# Substitutions in a minibinder against an Imperialibacter CHRD domain-containing protein

A methionine on a strand marked the binding site on the target, a CHRD domain-containing protein from Imperialibacter.

Target sequence, possibly one domain of the protein: MKKHHILVLAIGMLAMVSCKDEEADPAALTGKSVTYSLFTGSNDWGYQGEVTFSERNDGLAVIGIKLDGPTGTSKFPAHLHFGQYSIEADMAAMLNPVDAATGEGKTLLTQLTNGDEISYAELINFDGHIKVHLGDGDNKSLILVYGNVGSNPTTANAANVANCASW

Starting sequence of the 73-residue minibinder: GLEGLSTKEIIRLFIELQVKMQEYMEKGELTSEEEKEFFEMMELFNDFQMEGKLSDKLEKLYEKHKKKFMELV

Predicted structure:
């Protein structure tokens, strides 16, 4: 009697096969993503690239950077900054470096440097920019690629790129 | 160390160390070995965030660099 009523409900729910997926891996990607262009910091190297925010089932974002052009064994530091690339703005997050051999760097973003947690949904509306740096140390400021993300994406290469090391 | 801390606490501690080491790297004050280990820590830290497991190597790198960069006042 009780099982028959449960069975009828289960049959109705079986028509909605997605009920079996309620225990999906929180780290799996939902398929939602957004991609932003990254522009060369200098015509001397002329690299181009993209940054992609990909949503996970738990609502966090994976940030993937892909550059075309670099080779070798260098690792290029990558940062998310508050605000537009044209202004001096604080670093919002350290991203995994871009590996010159693959042109790729991938980061799970959980907290900003100020301690704020941030979701994919918040990140796609974030007022910020990406900078990938050519070198290390205080010779530092050569910008490999740059671009605004989130709320004000960069659509063309700009004449003015702010130095991120001048917080 | 990191034993007994929540995942959120561990993430905060790593971010603080990474920011401090980034400051030294920008001034040219990391050795070549320290810079290599900084990037290695970042990769292992990302694996920890994705997989939820704190590797022995990541913990050792954290303790080594915390001692130099966070504990010397």
């Amino acid at each position: 009697m009780k099982k028959h009523h449960i069975l009828v409900l289960a049959i109705g729910m079986l028509a909605m096969v997605s009920c079996k997926d309620e225990e999906a891996d929180p780290a799996a990607l939902t398929g939602k993503s957004v991609t932003y262009s990254l522009f060369t910091g200098s015509n001397d190297w002329g690299y181009q690239g993209e940054v992609t925010f990909s949503e996970r089932n738990d609502g966090l974002a994976v940030i993937g950077i892909k550059l075309d052009g670099p080779t070798g064994t260098s690792k290029f530091p990558a940062h998310l900054h508050f605000g537009q690339y044209s202004i001096e703005a604080d670093m919002a997050a350290m991203l995994n470096p871009v590996d010159a051999a693959t042109g790729e760097g991938k980061t799970l973003l959980t907290q900003l440097t100020n301690g704020d947690e941030i979701s994919y949904a918040e990140l796609i509306n974030f007022d910020g920019h990406i900078k990938v740096h050519l070198g290390d140390g205080d010779n530092k400021s050569l910008i490999l690629v740059y671009g605004n993300v989130g709320s004000n994406p960069t659509t063309a290469n700009a004449a003015n790129v702010a130095n991120c090391a001048s917080w | 160390g990191l034993e007994g801390l929540s995942t959120k606490e561990i993430i905060r501690l790593f971010i603080e160390l990474q920011v401090k080491m980034q400051e030294y790297m920008e001034k040219g004050e990391l050795t070549s070995e320290e810079e290599k280990e900084f990037f290695e820590m970042m990769e292992l830290f990302n694996d920890f965030q994705m997989e939820g497991k704190l590797s022995d190597k990541l913990e050792k790198l954290y303790e080594k660099h915390k001692k130099k960069f966070m504990e010397l006042v």

Helices 1 and 2 of the binder met over this methionine, target Met94, and extended to the surrounding strands and loops. All structures and binding effects were computed, and are plausible estimates rather than measurements. Each variant was made from, and compared with, the best design so far, called the parent.

## p.Arg12Gln

With p.Arg12Gln, the binder was predicted to grip the target about as well as before. Arginine and glutamine at this helix 1 position both only grazed target Gln111, suggesting that the positive charge contributed little. The parent was kept.

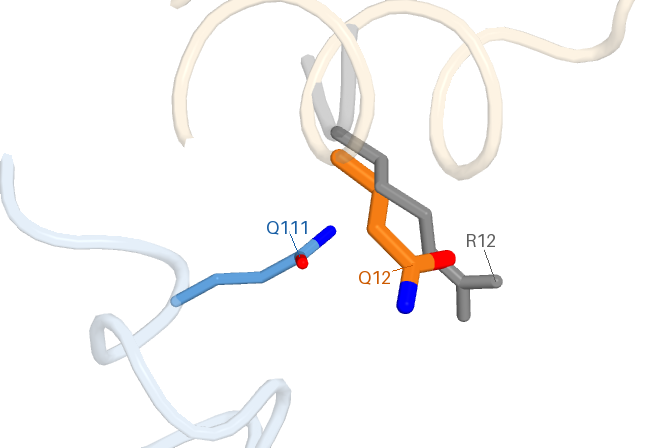
Binder p.Arg12Gln beside target Gln111, with the old side chain in gray, the new one in orange and the target in blue. These views use one predicted model apiece and draw its polar contacts as dashes; the discussion ignores those that don't recur across predictions.

## p.Phe38Met

Relative to the parent, p.Phe38Met left predicted affinity about level and was not adopted. Methionine in helix 2 lay against target Met94 as phenylalanine had, so an aromatic ring seemed dispensable. Binder Glu26 also gained a backbone hydrogen bond with target Lys140.

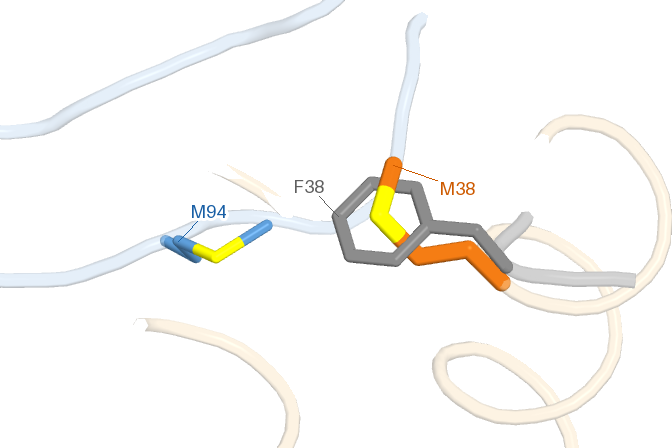
Binder p.Phe38Met beside target Met94.

## p.Arg12Phe/p.Phe38Leu

The p.Arg12Phe/p.Phe38Leu variant was expected to be less able to bind, and was dropped. Binder Phe12 merely brushed target Gln111 and Gly115. Binder Leu38 lost the contact with target Met94, and binder Met50 left target Val62. Leucine may have lacked the reach of phenylalanine or methionine, but neither substitution was tested alone.

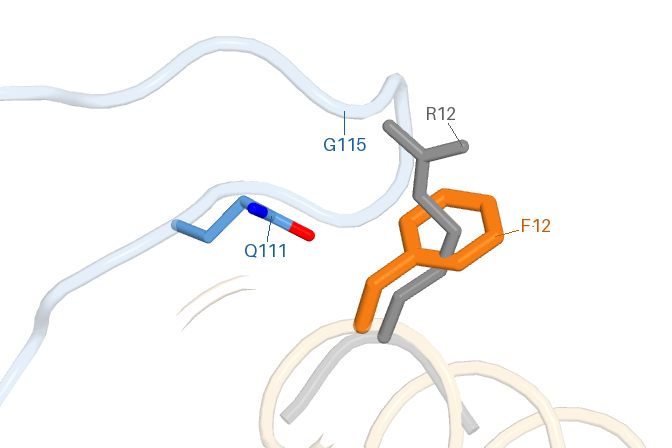
Binder p.Arg12Phe beside target Gln111 and Gly115.

## p.Gln49Leu

For p.Gln49Leu, computed binding went down, and the parent stood. Binder Gln49, in helix 2, had rested on target Leu108 and hydrogen-bonded to its backbone and to target Thr110. A leucine side chain cannot form such bonds, a plausible cause, although the variant could not be placed reliably on the target.

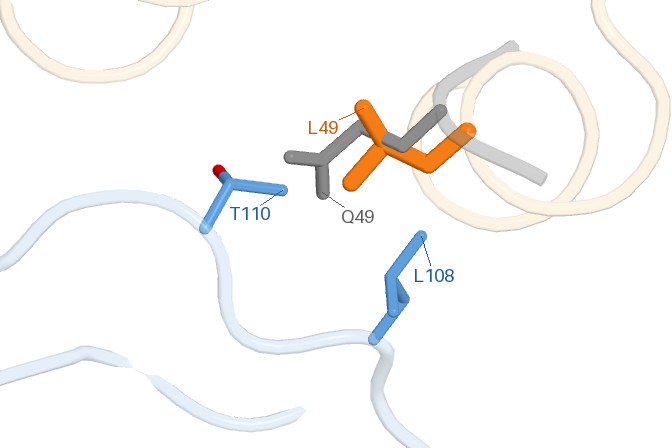
Binder p.Gln49Leu beside target Leu108 and Thr110.

## p.Glu35Tyr/p.Phe39Trp

When the binder carried p.Glu35Tyr/p.Phe39Trp, its predicted affinity fell. In the parent's helix 2, Glu35 lay against the like-charged target Asp136, and Phe39 against target Lys75, Pro77 and Pro97. Added bulk may have outweighed any relief of repulsion, but the modelled complex was too uncertain to tell. Neither substitution was kept.

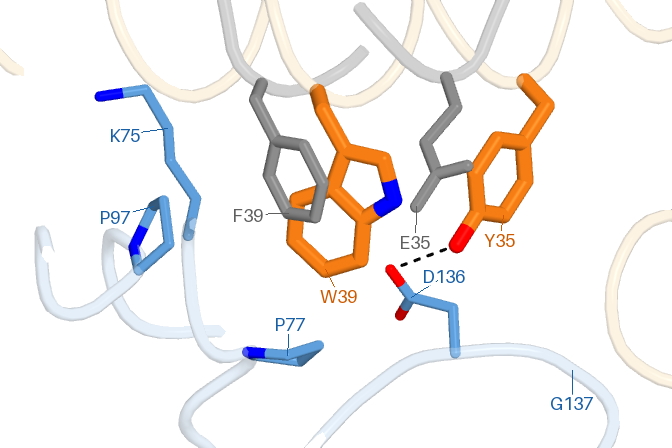
Binder p.Glu35Tyr/p.Phe39Trp beside target Lys75, Pro77, Pro97, Asp136 and Gly137.

## p.Gln49Phe

With p.Gln49Phe, the binder was predicted to grip far worse, and glutamine was retained. No dependable binding arrangement emerged. Like leucine, phenylalanine could not replace the hydrogen bonds to target Leu108 and Thr110, and its ring was perhaps harder to accommodate.

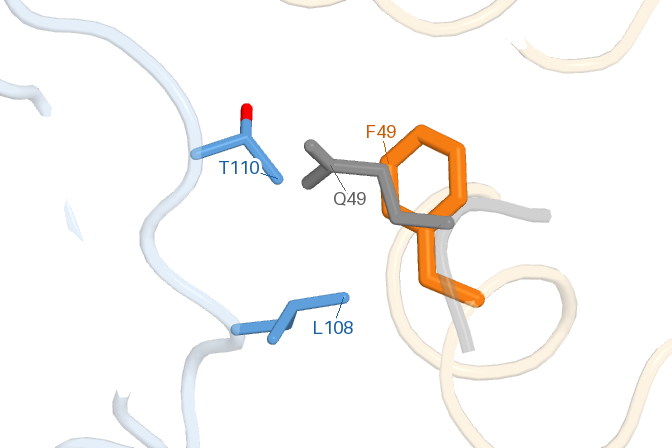
Binder p.Gln49Phe beside target Leu108 and Thr110.

## p.Met42Val

With the parent as the baseline, p.Met42Val raised predicted affinity. Both side chains reached from helix 2 to target Met94, so the contacts alone did not explain the gain. Compact valine may have fitted better while giving up less flexibility on binding. This variant became the parent.

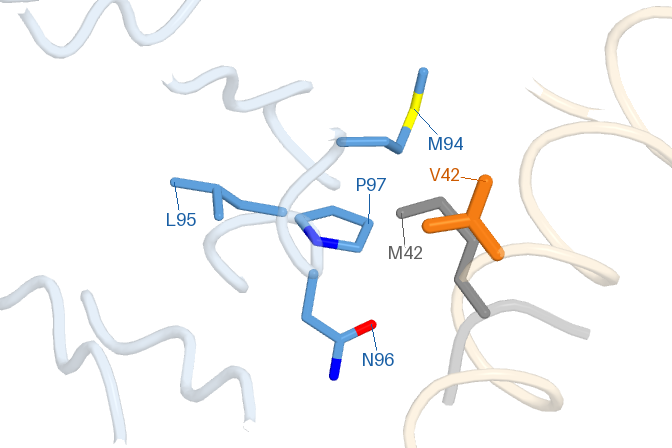
Binder p.Met42Val beside target Met94, Leu95, Asn96 and Pro97.

## p.Gln49Thr

The p.Gln49Thr variant was modelled as less able to bind, and was set aside. Threonine only skimmed target Leu108, without glutamine's hydrogen bonds to that residue and target Thr110. Binder Asn46 also lost contact with target Thr107. Polarity was apparently insufficient without glutamine's length.

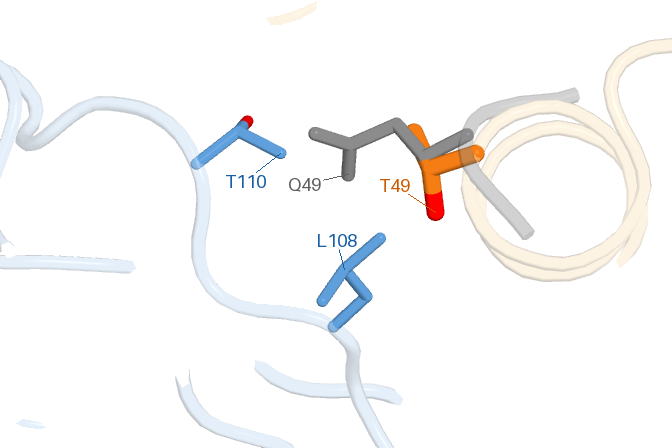
Binder p.Gln49Thr beside target Leu108 and Thr110.

## p.Gly1Ser/p.Tyr62Phe

For p.Gly1Ser/p.Tyr62Phe, computed binding went up. Neither binder position 1, in the terminal loop, nor position 62, in helix 3, touched the target consistently before or after. The contacts therefore offered no explanation, though an effect on the binder's fold was possible. The substitutions were carried forward together, their separate contributions unknown.

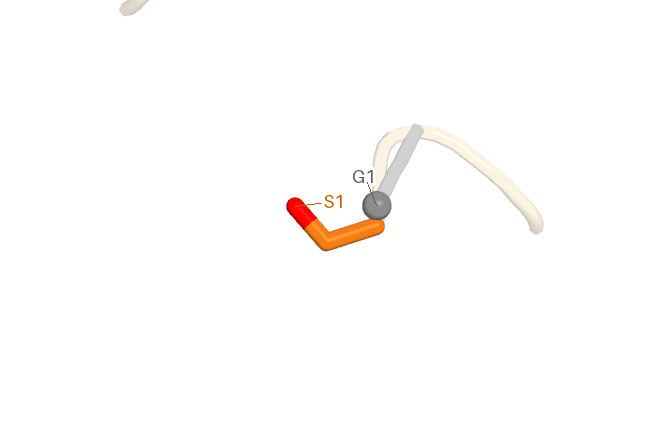
Binder p.Gly1Ser, with no target residue near enough to be drawn.

## p.Phe39His

When the binder carried p.Phe39His, its expected affinity fell. Histidine exchanged phenylalanine's packing against target Pro77 for a hydrogen bond to target Asp136. Binder Gln22 also parted from target Met91, and binder Glu35 lost the salt bridge it had by then formed with target Lys140. The new bond seemingly did not repay these losses, and the parent was kept.

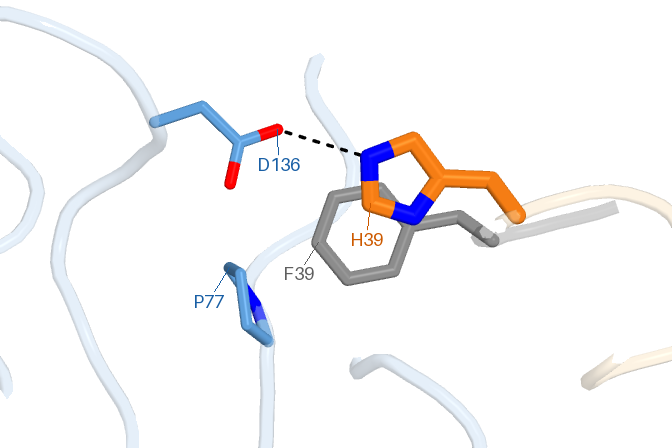
Binder p.Phe39His beside target Pro77 and Asp136.

## p.Ile15Val/p.Glu43Gln

With p.Ile15Val/p.Glu43Gln, the predicted grip was much weaker, and the pair was discarded. In binder helix 1, the shorter Val15 kept isoleucine's contact with target Thr113 but not with Gln111. In helix 2, Glu43 had lain against target Lys75 and Pro97, forming a salt bridge with the lysine. Neutral glutamine only grazed these residues and target Asn96. Either loss, or both, could have been responsible.

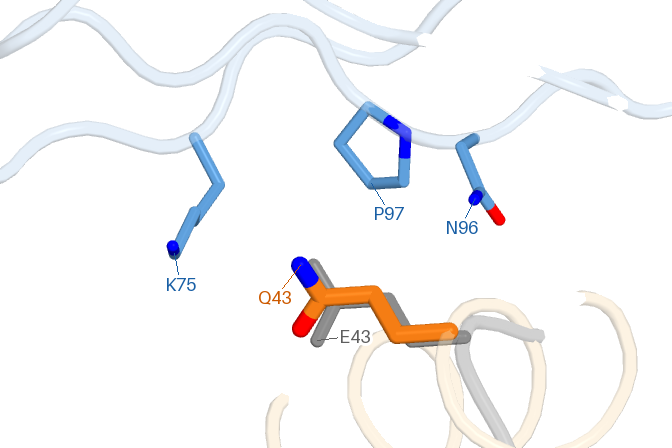
Binder p.Glu43Gln beside target Lys75, Asn96 and Pro97.

## p.Val42Leu

Compared with the parent, p.Val42Leu lowered predicted affinity, so valine stayed. Leucine still met target Met94, leaving no lost contact to blame. Together with the earlier methionine result, this suggested that the position suited a smaller nonpolar side chain.

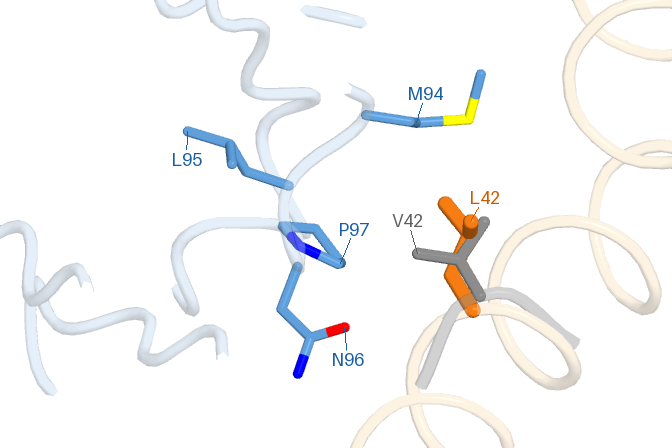
Binder p.Val42Leu beside target Met94, Leu95, Asn96 and Pro97.

## p.Ile15Met

The p.Ile15Met variant was expected to be far less able to bind, and was not retained. Binder Ile15 had nestled against target Gln111 and Thr113. Its branched shape may have suited that loop better than flexible methionine, but the variant's placement was too uncertain to show this.

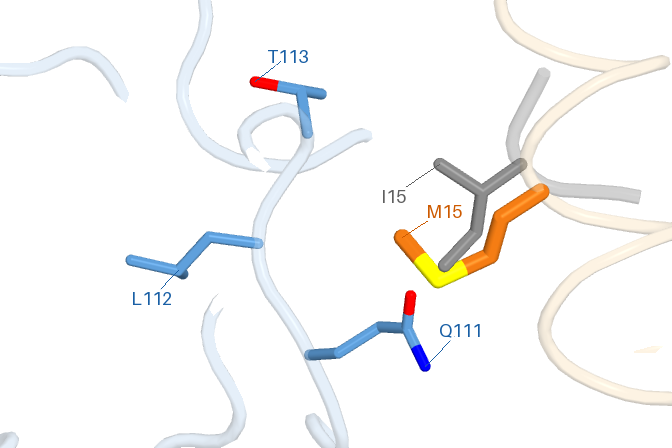
Binder p.Ile15Met beside target Gln111, Leu112 and Thr113.

## p.Gln22Asn/p.Val42Ser

For p.Gln22Asn/p.Val42Ser, computed binding went down sharply, and the parent stood. Binder Gln22, in helix 1, had spanned target His79, Met91 and Met94, whereas the shorter asparagine reached only Met91. Binder Ser42 replaced valine's packing on target Met94 with glancing contacts to Met94 and Asn96. Leaving the methionine less covered was a likely cost, though it could not be assigned to either substitution.

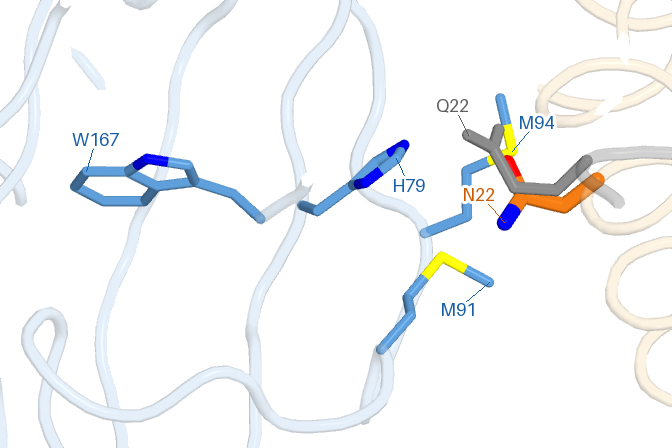
Binder p.Gln22Asn beside target His79, Met91, Met94 and Trp167.

## p.Met25Tyr

When the binder carried p.Met25Tyr, its predicted affinity rose. Methionine in helix 1 had touched target Lys140 and shared a backbone hydrogen bond with it, while tyrosine kept only the packing. The ring may have offered a broader surface for lysine's hydrocarbon stem, although the contacts did not establish this. This variant became the parent.

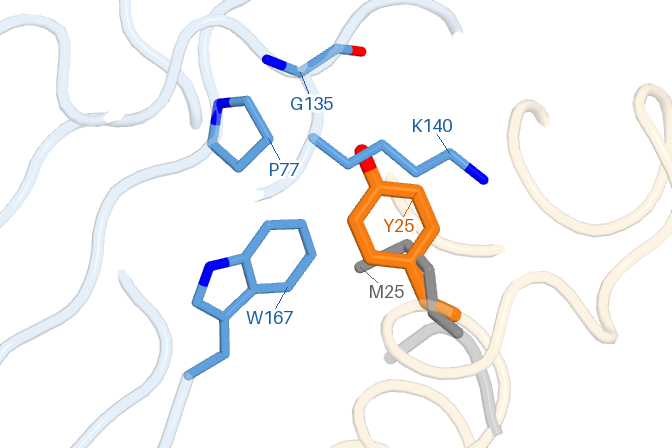
Binder p.Met25Tyr beside target Pro77, Gly135, Lys140 and Trp167.

## p.Gln18Met

With p.Gln18Met, the binder was modelled as gripping less well, and glutamine was kept. Either side chain at this helix 1 position lay against target Met94, and binder Lys8 gained a backbone hydrogen bond with target Gln111. These contacts left the decline unexplained, but a more hydrophobic neighbour for the methionine was evidently no automatic benefit.

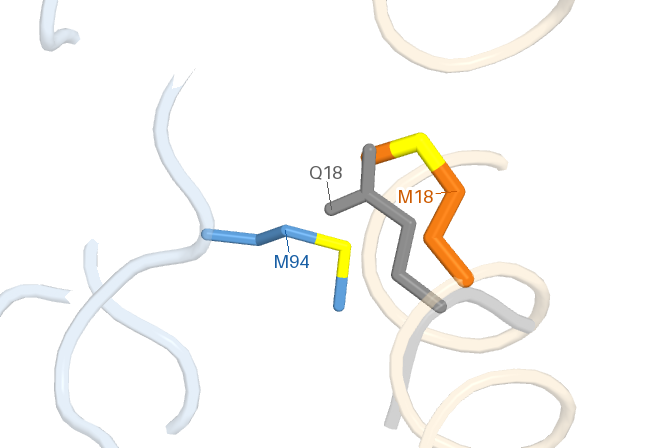
Binder p.Gln18Met beside target Met94.

## p.Val42Glu

Against the parent, p.Val42Glu greatly lowered predicted affinity and was rejected. Glutamate still contacted target Met94, presumably at the cost of stripping water from a charge beside a nonpolar surface. Packing was also lost between binder Glu43 and target Pro97, and between binder Gln49 and target Thr110. A new backbone hydrogen bond between binder Lys8 and target Gln111 did not compensate.

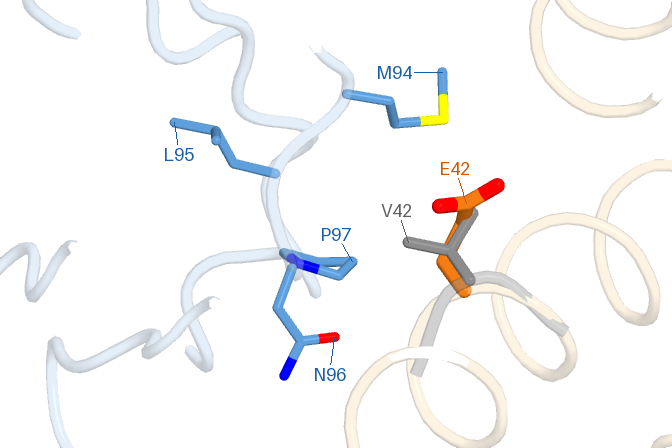
Binder p.Val42Glu beside target Met94, Leu95, Asn96 and Pro97.

## p.Met50Val

The p.Met50Val variant was predicted to bind less well, and the parent remained. Methionine in helix 2 had stretched across target Lys106 and Leu108, whereas valine reached only Leu108. Binder Asn46 gained packing against that leucine, but binder Gln49 lost its hydrogen bond to the leucine's backbone. Shortening the side chain thus appeared to disturb a neighbouring polar contact as well.

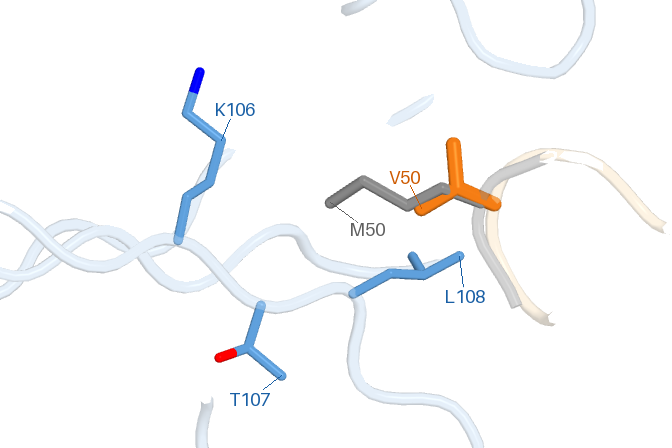
Binder p.Met50Val beside target Lys106, Thr107 and Leu108.

## p.Gly1Ser/p.Met25Tyr/p.Met42Val/p.Tyr62Phe

The best design overall carried p.Gly1Ser/p.Met25Tyr/p.Met42Val/p.Tyr62Phe. It was predicted to bind far better than the starting design, and its interface was modelled with confidence.

Final sequence: SLEGLSTKEIIRLFIELQVKMQEYYEKGELTSEEEKEFFEMVELFNDFQMEGKLSDKLEKLFEKHKKKFMELV

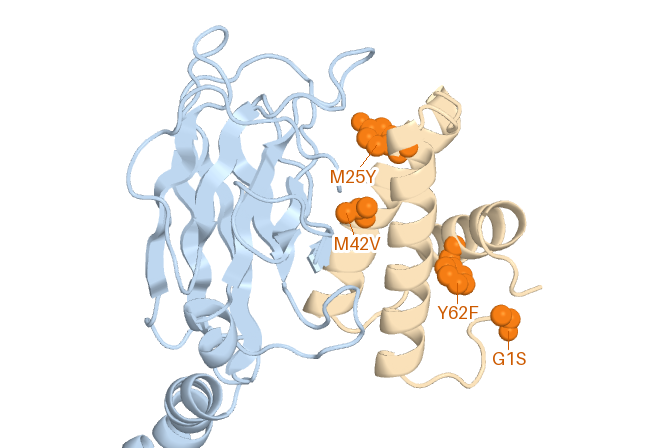
The final complex, with the target in pale blue, the binder in pale orange and side chains that differ from the start as orange spheres.

Around target Met94, the predictions favored a compact nonpolar valine at binder position 42, phenylalanine or methionine at 38, and glutamine over methionine at 18. Along target Lys106 to Thr110, they favored hydrogen-bonding glutamine at binder position 49 and long methionine at 50. Binder Asn46 also bonded to the target backbone there but was never varied.

At the target's loops, the preferred binder residues were branched Ile15 against target Gln111 and Thr113, aromatic Tyr25 against target Lys140, and Phe39 against target Pro77 and Pro97. The best design also kept binder Gln22 against target His79 and Met91, and salt bridges from binder Lys8, Glu35 and Glu43 to target Glu117, Lys140 and Lys75, respectively, although none of these was tested alone.

The predictions argued against extra bulk or negative charge at binder position 42, nonpolar or shorter side chains at 49, methionine at 15, histidine at 39 and valine at 50.